Reshaping a minibinder against adenylate kinase isoenzyme 6 homolog

The binder covers a mostly helical surface of its target, a eukaryotic adenylate kinase isoenzyme 6 homolog, where nonpolar side chains lie among charged and polar ones. It meets this surface with its first and fourth helices. All structures and binding outcomes here come from computed predictions, and none is measured.

Target: MSTVGSRQKPNILITGSPGVGKSSVAQKVADALNFTLINVSQVAIENEFVESYDEGVDSFNIDEDRLLDYLETGLGSDDGGIIVEYHACELFPERWFDIVIILRCDNTVLFDRLAGRGYSEQKIKENVECEIFGTVSEEAHESYPKAAIHELSNNNEAELEANIENIVNFVKQNY

Starting binder: SKYSEELVRKVLKAFKKWYKMMKGKEIDYEEAIEFIAEELGLEPEEVEDVIESDADLKDKVYFLFFLAKKFGNQ

A model of the two together, with the target as the first chain:
């Protein structure tokens, strides 16, 4: 349901654990709707928003304040028509997104995808545990109580194609 | 299914709590069952039956033990 004063075009967050297929879905939906796509991980790397290395989790910390300031001009606007893809969701202001898509996938599928990316054993384990426990889903529902939230399985090409069609149709029917 | 979706979610949530408490420690399936049973006010046999009766829950629980044994939570 659109809120009072909603954008003519929605802003969409596509989130989910690393490896669930966010980039494929996000790119194809952006193309179909002629929306601007923002890959947050790519933005953070390209603009050097990386703060430090956390040895305990084998990951870099992101300077969230700089990232959010950078993104505010577009996402804070009433224009809409922006798709954001990122593996987290709690950092973003609730007001930025009208639609939140949570991509999920089965344990074995995710394990194989992450292994194919060359992730360390610890990083594979942590990401699969996160997906099994539904951490991103829990955070999305807590962070976006007013948004239209959709959880979608993305295990194979058929589900990918159906997910793209479902998202595009939802936008066209409601915006 | 034999058990409600709400009960299945409660079992997984209790298992998640136990699993996080055991980070860096040796994990044991029967200890997990006992913890979940106590947390939810169920008999251990009931908890095992919930896990074995729901294919998705069973897969998640067993895959977490697989990961722990393979990568060193064991």
């Amino acid at each position: 349901m659109s809120t009072v004063g909603s954008r003519q075009k929605p802003n969409i967050l596509i989130t989910g654990s690393p490896g669930v297929g966010k980039s494929s879905v996000a790119q194809k939906v952006a193309d179909a709707l002629n929306f601007t796509l923002i890959n947050v991980s790519q933005v953070a790397i390209e603009n050097e928003f990386v703060e430090s290395y956390d040895e305990g989790v084998d990951s870099f910390n992101i300077d969230e304040d700089r990232l959010l300031d950078y993104l505010e001009t577009g996402l804070g606007s009433d224009d809409g028509g922006i798709i954001v893809e990122y593996h987290a969701c709690e950092l973003f202001p609730e007001r930025w997104f009208d639609i939140v898509i949570i991509l999920r996938c089965d344990n074995t599928v995710l394990f194989d995808r992450l292994a194919g990316r060359g992730y360390s054993e610890q990083k594979i384990k942590e990401n699969v545990e996160c997906e099994i426990f539904g951490t991103v889903s829990e955070e999305a529902h807590e962070s976006y109580p007013k948004a239209a939230i959709h959880e979608l399985s993305n295990n194979n090409e058929a589900e990918l194609e159906a997910n793209i069609e479902n998202i595009v149709n939802f936008v066209k029917q409601n915006y | 299914s034999k058990y409600s979706e709400e009960l299945v979610r409660k079992v997984l949530k209790a298992f998640k709590k136990w699993y996080k408490m055991m980070k860096g420690k040796e994990i044991d399936y029967e200890e997990a069952i006992e913890f979940i049973a106590e947390e939810l006010g169920l008999e251990p046999e009931e908890v095992e039956d919930v896990i074995e009766s729901d294919a998705d829950l069973k897969d998640k629980v067993y895959f977490l033990f697989f990961l722990a044994k393979k990568f060193g939570n064991q």

Every swap is made in the binder, which has 74 residues, so any residue numbered above 100 is the target's. Each variant is built on and compared with the template, the best design so far.

Variant 1. The way I see it, aspartate 59 to tyrosine with phenylalanine 71 to tryptophan is a predicted loss for binding. In helix 4, Tyr59 trades a hydrogen bond with Asn107 for packing against it and hydrogen bonding to Thr108. Trp71 keeps Phe111, hydrogen-bonds to Glu121 and reaches Ile124, but leaves Lys125. The larger rings may fit less comfortably despite their new bonds.

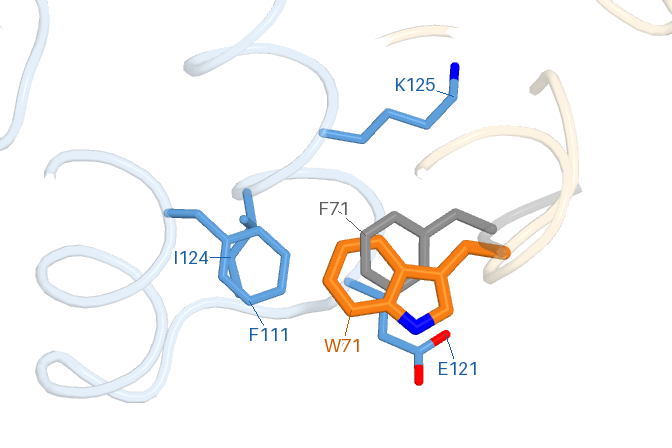
Phenylalanine 71 to tryptophan near Phe111, Glu121, Ile124 and Lys125, with the old side chain gray, the new one orange and target residues blue. Each close-up shows one of several predicted models, with close polar atoms joined by dashes; some don't hold up in repeat predictions, and the text doesn't count them.

Variant 2. For lysine 60 to proline, phenylalanine 66 to leucine and phenylalanine 71 to serine, the predicted outcome is a large loss of affinity. No reliable binding arrangement emerges. Lys60 normally rests against Ile132, while both phenylalanines meet Phe111, Phe66 only lightly. Proline may disrupt helix 4, and serine cannot replace an aromatic surface.

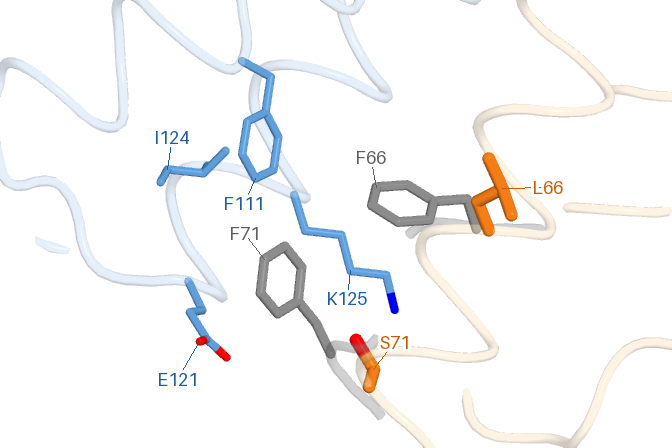
Phenylalanine 71 to serine and phenylalanine 66 to leucine, with Phe111, Glu121, Ile124 and Lys125.

Variant 3. When tyrosine 19 to phenylalanine, leucine 64 to tyrosine and alanine 68 to methionine are modeled, the complex is destabilized. Phe19, in helix 1, lacks the hydroxyl that bonds to Glu129, and Tyr64 loses leucine's contact with Ile132. Met68 now leans on Lys125 and Phe71 reaches Ile124, apparently without compensating.

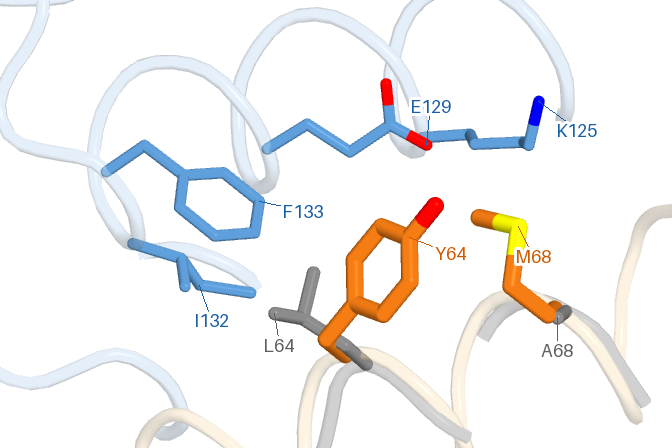
Leucine 64 to tyrosine and alanine 68 to methionine, with Lys125, Glu129, Ile132 and Phe133.

Variant 4. I read phenylalanine 15 to tyrosine with lysine 16 to arginine as a non-event for predicted binding. In helix 1, Arg16 preserves the Phe133 contact and Glu138 salt bridge and adds a hydrogen bond to Thr135. Tyr15 only grazes Phe133, which phenylalanine sits against, so the effects may cancel. The template stays.

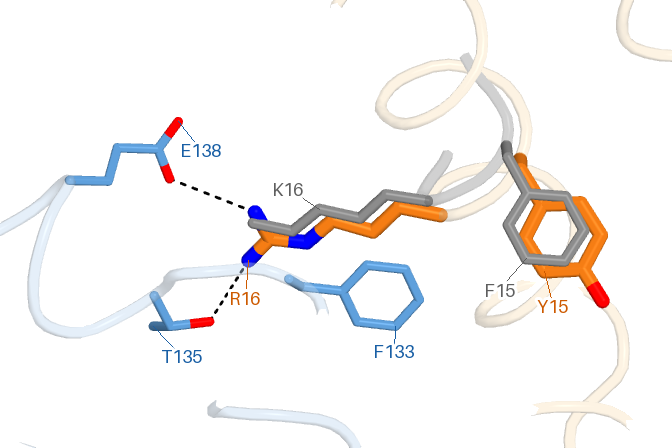
Lysine 16 to arginine and phenylalanine 15 to tyrosine, with Phe133, Thr135 and Glu138.

Variant 5. With leucine 12 to threonine, aspartate 59 to asparagine and phenylalanine 63 to proline, predicted affinity falls sharply. Thr12 loses hold of Phe133, and Asn59 brushes Asn107 and Ile132 without the former hydrogen bond. Phe63 spans Asn107, Phe111, Val128 and Ile132, whereas proline keeps only Asn107. Losing so much nonpolar cover is a likely cause.

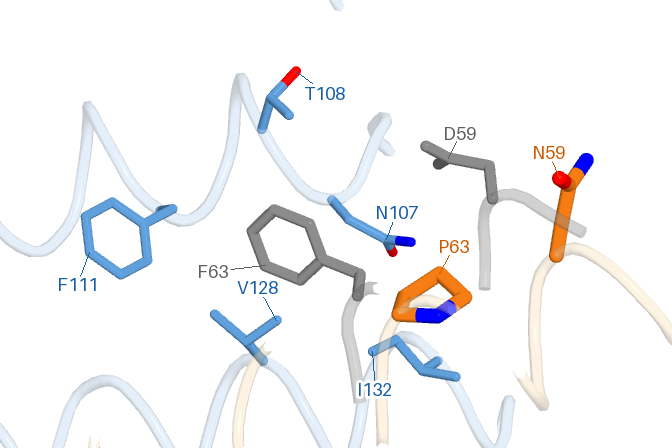
Phenylalanine 63 to proline and aspartate 59 to asparagine, with Asn107, Thr108, Phe111, Val128 and Ile132.

Variant 6. Modeling tyrosine 19 to glutamate with phenylalanine 63 to isoleucine destabilizes the complex. Ile63 falls short of Phe111 and Val128. Glu19 pairs with Lys125 but gives up Phe133 and puts negative charge beside Glu129. Lys16 switches its salt bridge from Glu138 to Glu129, nearing the positive Lys125, and Asp59 loses its bond to Asn107. New ion pairs seem a poor exchange for aromatic packing.

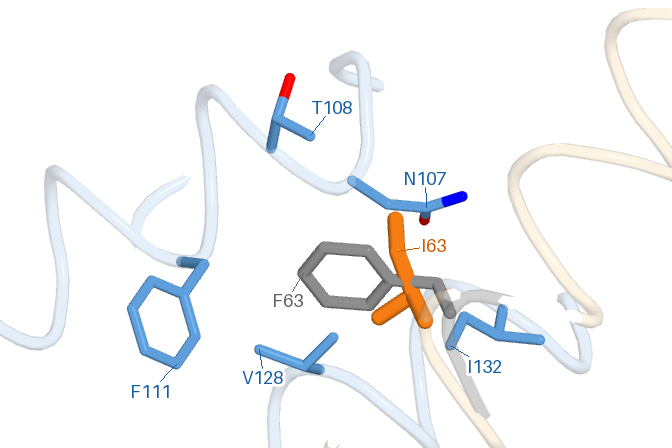
Phenylalanine 63 to isoleucine, with Asn107, Thr108, Phe111, Val128 and Ile132.

Variant 7. As I see it, tyrosine 19 to phenylalanine with phenylalanine 71 to tyrosine makes little difference to predicted binding. Both rings keep their neighbors: Glu129 and Phe133 for position 19, and Phe111, Glu121 and Lys125 for position 71. The Tyr19 and Asp59 hydrogen bonds disappear, suggesting that they matter less than the packing. The template is unchanged.

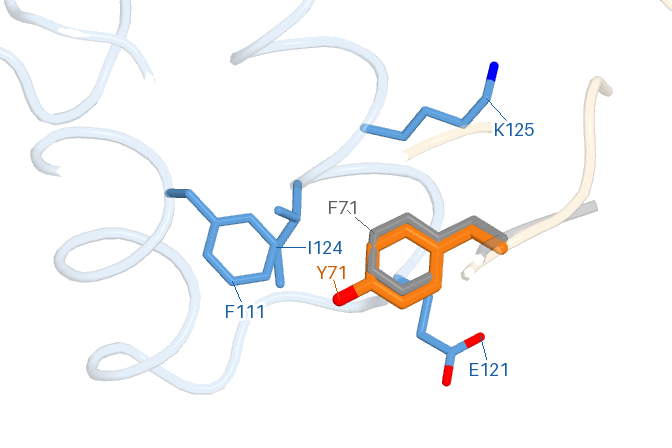
Phenylalanine 71 to tyrosine, with Phe111, Glu121, Ile124 and Lys125.

Variant 8. For aspartate 59 to tyrosine with phenylalanine 66 to isoleucine, the prediction is a large loss of affinity. The binder finds no dependable placement. Tyrosine may crowd the site where aspartate bonds to Asn107. Phe66 merely skims Phe111, but its ring could also support the binder's fold.

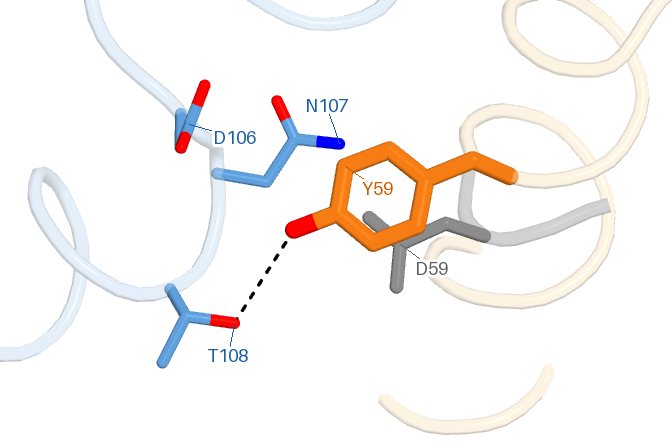
Aspartate 59 to tyrosine, with Asp106, Asn107 and Thr108.

Variant 9. When glutamate 46 to isoleucine and aspartate 59 to serine are modeled, the complex is stabilized. Ser59 keeps the Asn107 hydrogen bond with a smaller, neutral side chain. Position 46, in helix 3, stays clear of the target before and after. Shedding negative charge may help against this partly acidic surface, though neither swap can be credited alone. Both enter the template, in which Phe63 also meets Thr108.

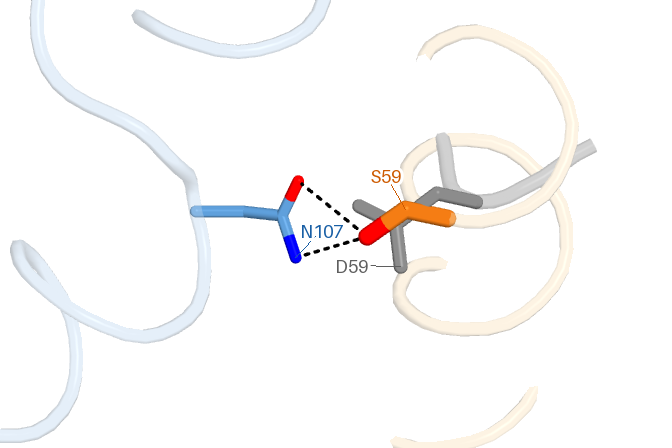
Aspartate 59 to serine, with Asn107.

Variant 10. To my eye, lysine 10 to arginine with glutamine 74 to asparagine is neutral for predicted binding. Position 10, in helix 1, remains off the interface, and the terminal Asn74 brushes Gln122 and Lys125 as glutamine does. Both swaps conserve the chemistry, and neither is kept.

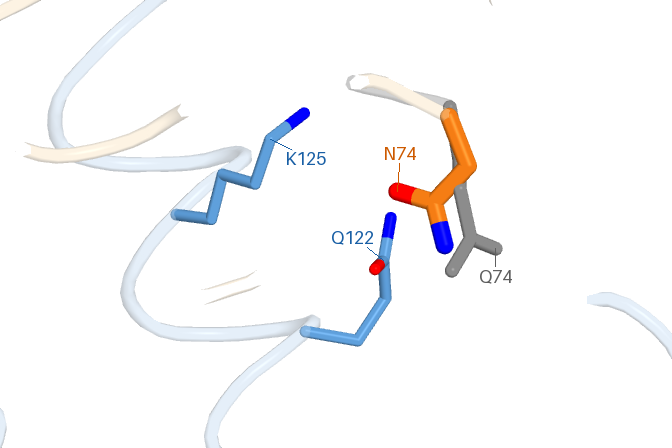
Glutamine 74 to asparagine, with Gln122 and Lys125.

Variant 11. Lysine 60 to leucine, phenylalanine 63 to tyrosine and leucine 64 to arginine bring a steep predicted loss of affinity. The model cannot settle on a complex. All three original residues contact Ile132, and Leu64 also meets Glu129 and Phe133. A hydroxyl and a charged group may be costly to bury there.

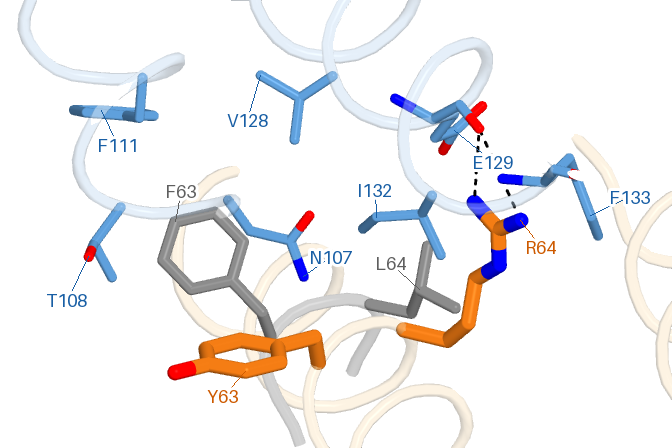
Phenylalanine 63 to tyrosine and leucine 64 to arginine, with Asn107, Thr108, Phe111, Val128, Glu129, Ile132 and Phe133.

Variant 12. With leucine 12 to phenylalanine, lysine 16 to methionine and leucine 64 to glutamate, the modeled complex is strongly destabilized. Phe12 adds Ile132 to its Phe133 contact, but Phe15 loses Phe133 and Met16 cannot form the Glu138 salt bridge. Glu64 keeps leucine's neighbors while placing an acid beside Glu129, where repulsion and charge burial probably hurt.

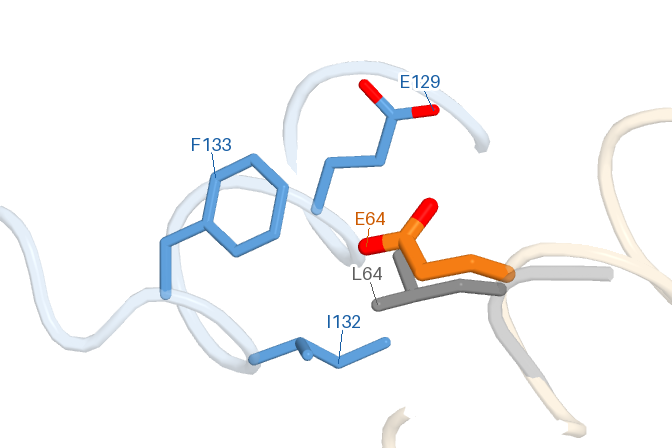
Leucine 64 to glutamate, with Glu129, Ile132 and Phe133.

Variant 13. I take lysine 16 to arginine, lysine 60 to tyrosine and leucine 64 to phenylalanine to be a major predicted loss for binding. No trustworthy arrangement results. Arg16 is tolerated in variant 4, so suspicion falls on the new rings, which may crowd Ile132 where lysine and leucine fit.

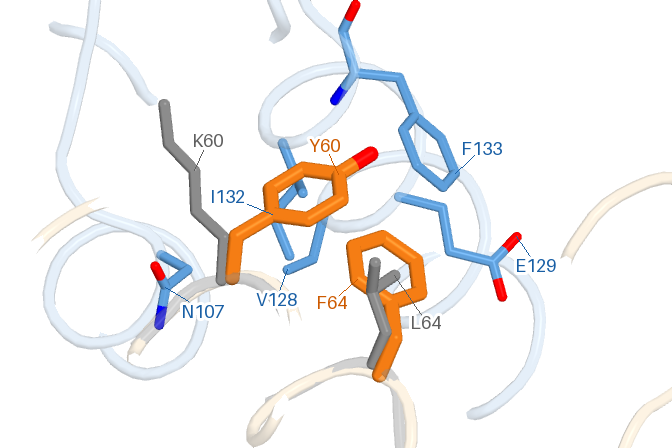
Lysine 60 to tyrosine and leucine 64 to phenylalanine, laid onto the template's pose, with Asn107, Val128, Glu129, Ile132 and Phe133.

Variant 14. For phenylalanine 63 to leucine with leucine 67 to arginine, the predicted outcome is far lower affinity. The binder's position becomes uncertain. The original residues, a helical turn apart, jointly cover Phe111 and Val128. Shrinking one and charging the other plausibly spoils that hydrophobic seal.

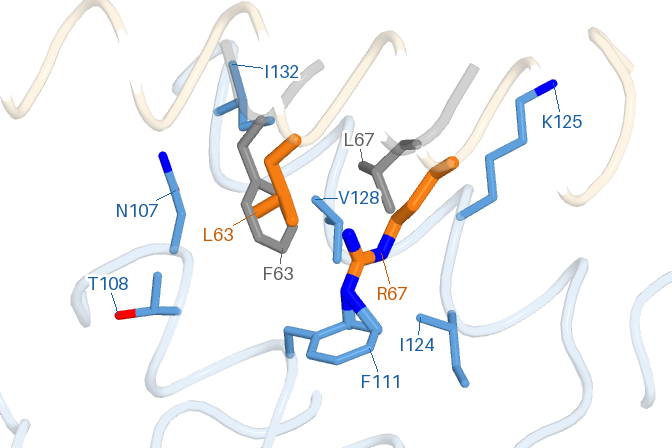
Phenylalanine 63 to leucine and leucine 67 to arginine, with Asn107, Thr108, Phe111, Ile124, Lys125, Val128 and Ile132.

Variant 15. When phenylalanine 63 to glutamine and leucine 67 to tyrosine are modeled, the complex is greatly destabilized. Gln63 hydrogen-bonds to Asn107 but abandons the ring's packing, and Tyr67 keeps Val128 without Phe111. Leu12 also leaves Phe133. Lys60 no longer sits near the like-charged Arg104, but that relief seems small beside the lost nonpolar contact.

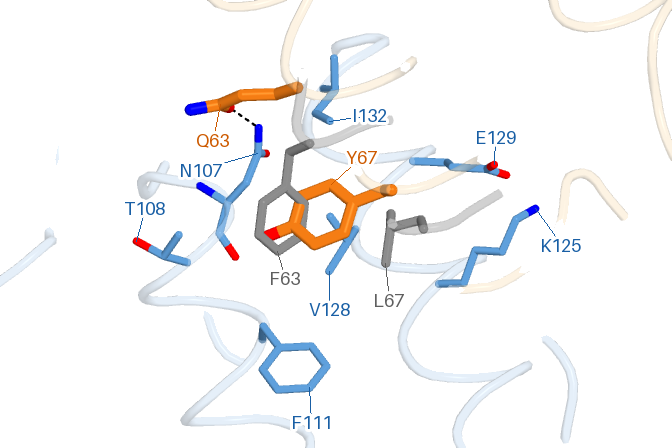
Phenylalanine 63 to glutamine and leucine 67 to tyrosine, with Asn107, Thr108, Phe111, Lys125, Val128, Glu129 and Ile132.

Variant 16. The way I see it, isoleucine 27 to leucine, valine 61 to isoleucine and glutamine 74 to asparagine are together a predicted gain for binding. Position 27, in a loop, and position 61, in helix 4, have no lasting target contact before or after. Asn74 still just brushes Gln122 and Lys125, while Phe71 gains Ile124. The contacts explain little, though internal repacking might seat helix 4 better. All three swaps join the template.

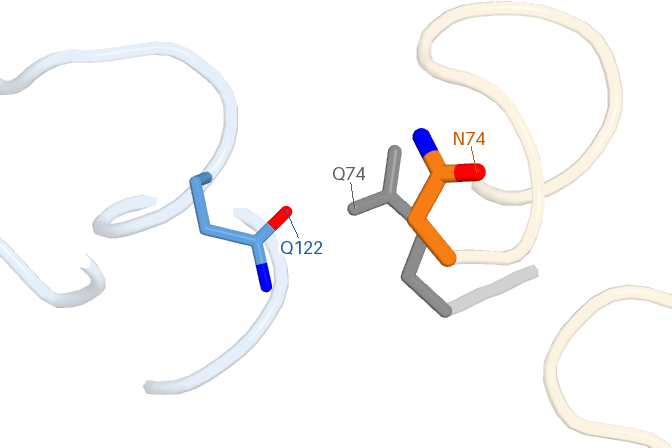
Glutamine 74 to asparagine, with Gln122.

Variant 17. Leucine 12 to histidine, phenylalanine 63 to tyrosine and phenylalanine 71 to histidine give a large predicted drop in affinity. No convincing complex forms. Each swap adds polarity against nonpolar target residues: Phe133 for position 12, and Phe111 among others for 63 and 71. Keeping a ring appears insufficient.

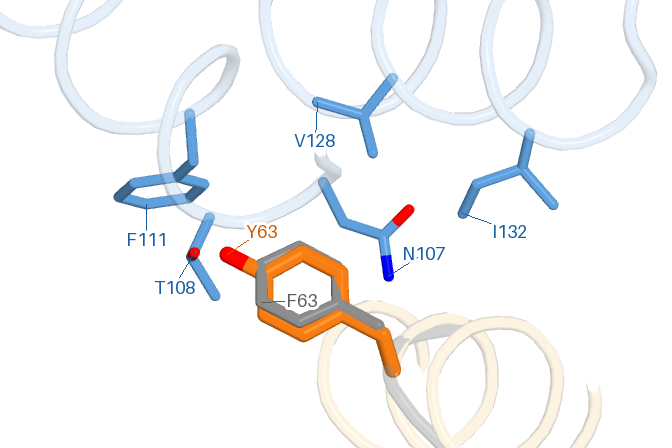
Phenylalanine 63 to tyrosine, with Asn107, Thr108, Phe111, Val128 and Ile132.

Variant 18. When lysine 60 to methionine and leucine 67 to valine are modeled, the complex is severely destabilized. The binder again lacks a reliable placement. Methionine removes the like charge near Arg104, yet lysine may suit this position by offering both a carbon chain for Ile132 and a water-friendly tip. Valine is shorter than leucine, less suited to helices, and may not reach Phe111 and Val128.

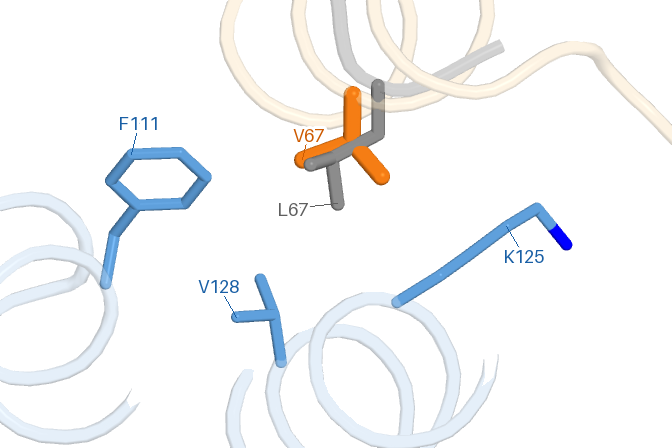
Leucine 67 to valine, with Phe111, Lys125 and Val128.

The best design is variant 16, carrying Leu27, Ile46, Ser59, Ile61 and Asn74. It is predicted to bind far better than the start, with a confidently modeled interface.

Final binder: SKYSEELVRKVLKAFKKWYKMMKGKELDYEEAIEFIAEELGLEPEIVEDVIESDADLKSKIYFLFFLAKKFGNN

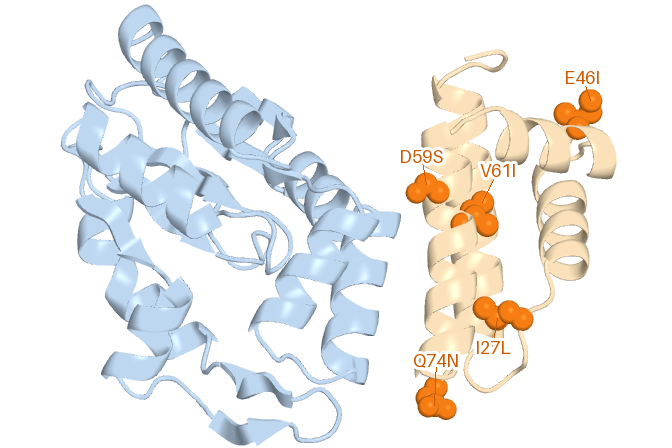
The final complex, with the target pale blue, the binder pale orange and the side chains that differ from the start as orange spheres.

The predictions favor a hydrophobic core supplied by helix 4: Phe63 across Phe111, Val128 and Ile132, Leu64 against Ile132 and Phe133, and Leu67 against Phe111 and Val128. Phe66, Lys70 and Phe71 complete the cover of Phe111, and tyrosine appears acceptable at 71. From helix 1, Leu12, Phe15, Lys16 and an aromatic residue at 19 surround Phe133.

At the rim, they favor a small, neutral hydrogen-bonding residue at 59 for Asn107, and keeping Lys60 despite nearby Arg104. Salt bridges seem more negotiable: the final model lacks the one from Lys16 to Glu138, while the binder's Lys23 pairs with Glu129 despite lying near Lys125.

Since swaps come in groups, individual verdicts remain inferences. Still, the predictions argue against prolines in helix 4, acids beside Glu129, bulky rings at 59, 60 or 64, and polar, charged or shorter replacements in the core. They favor keeping that core intact and making modest swaps around and behind it.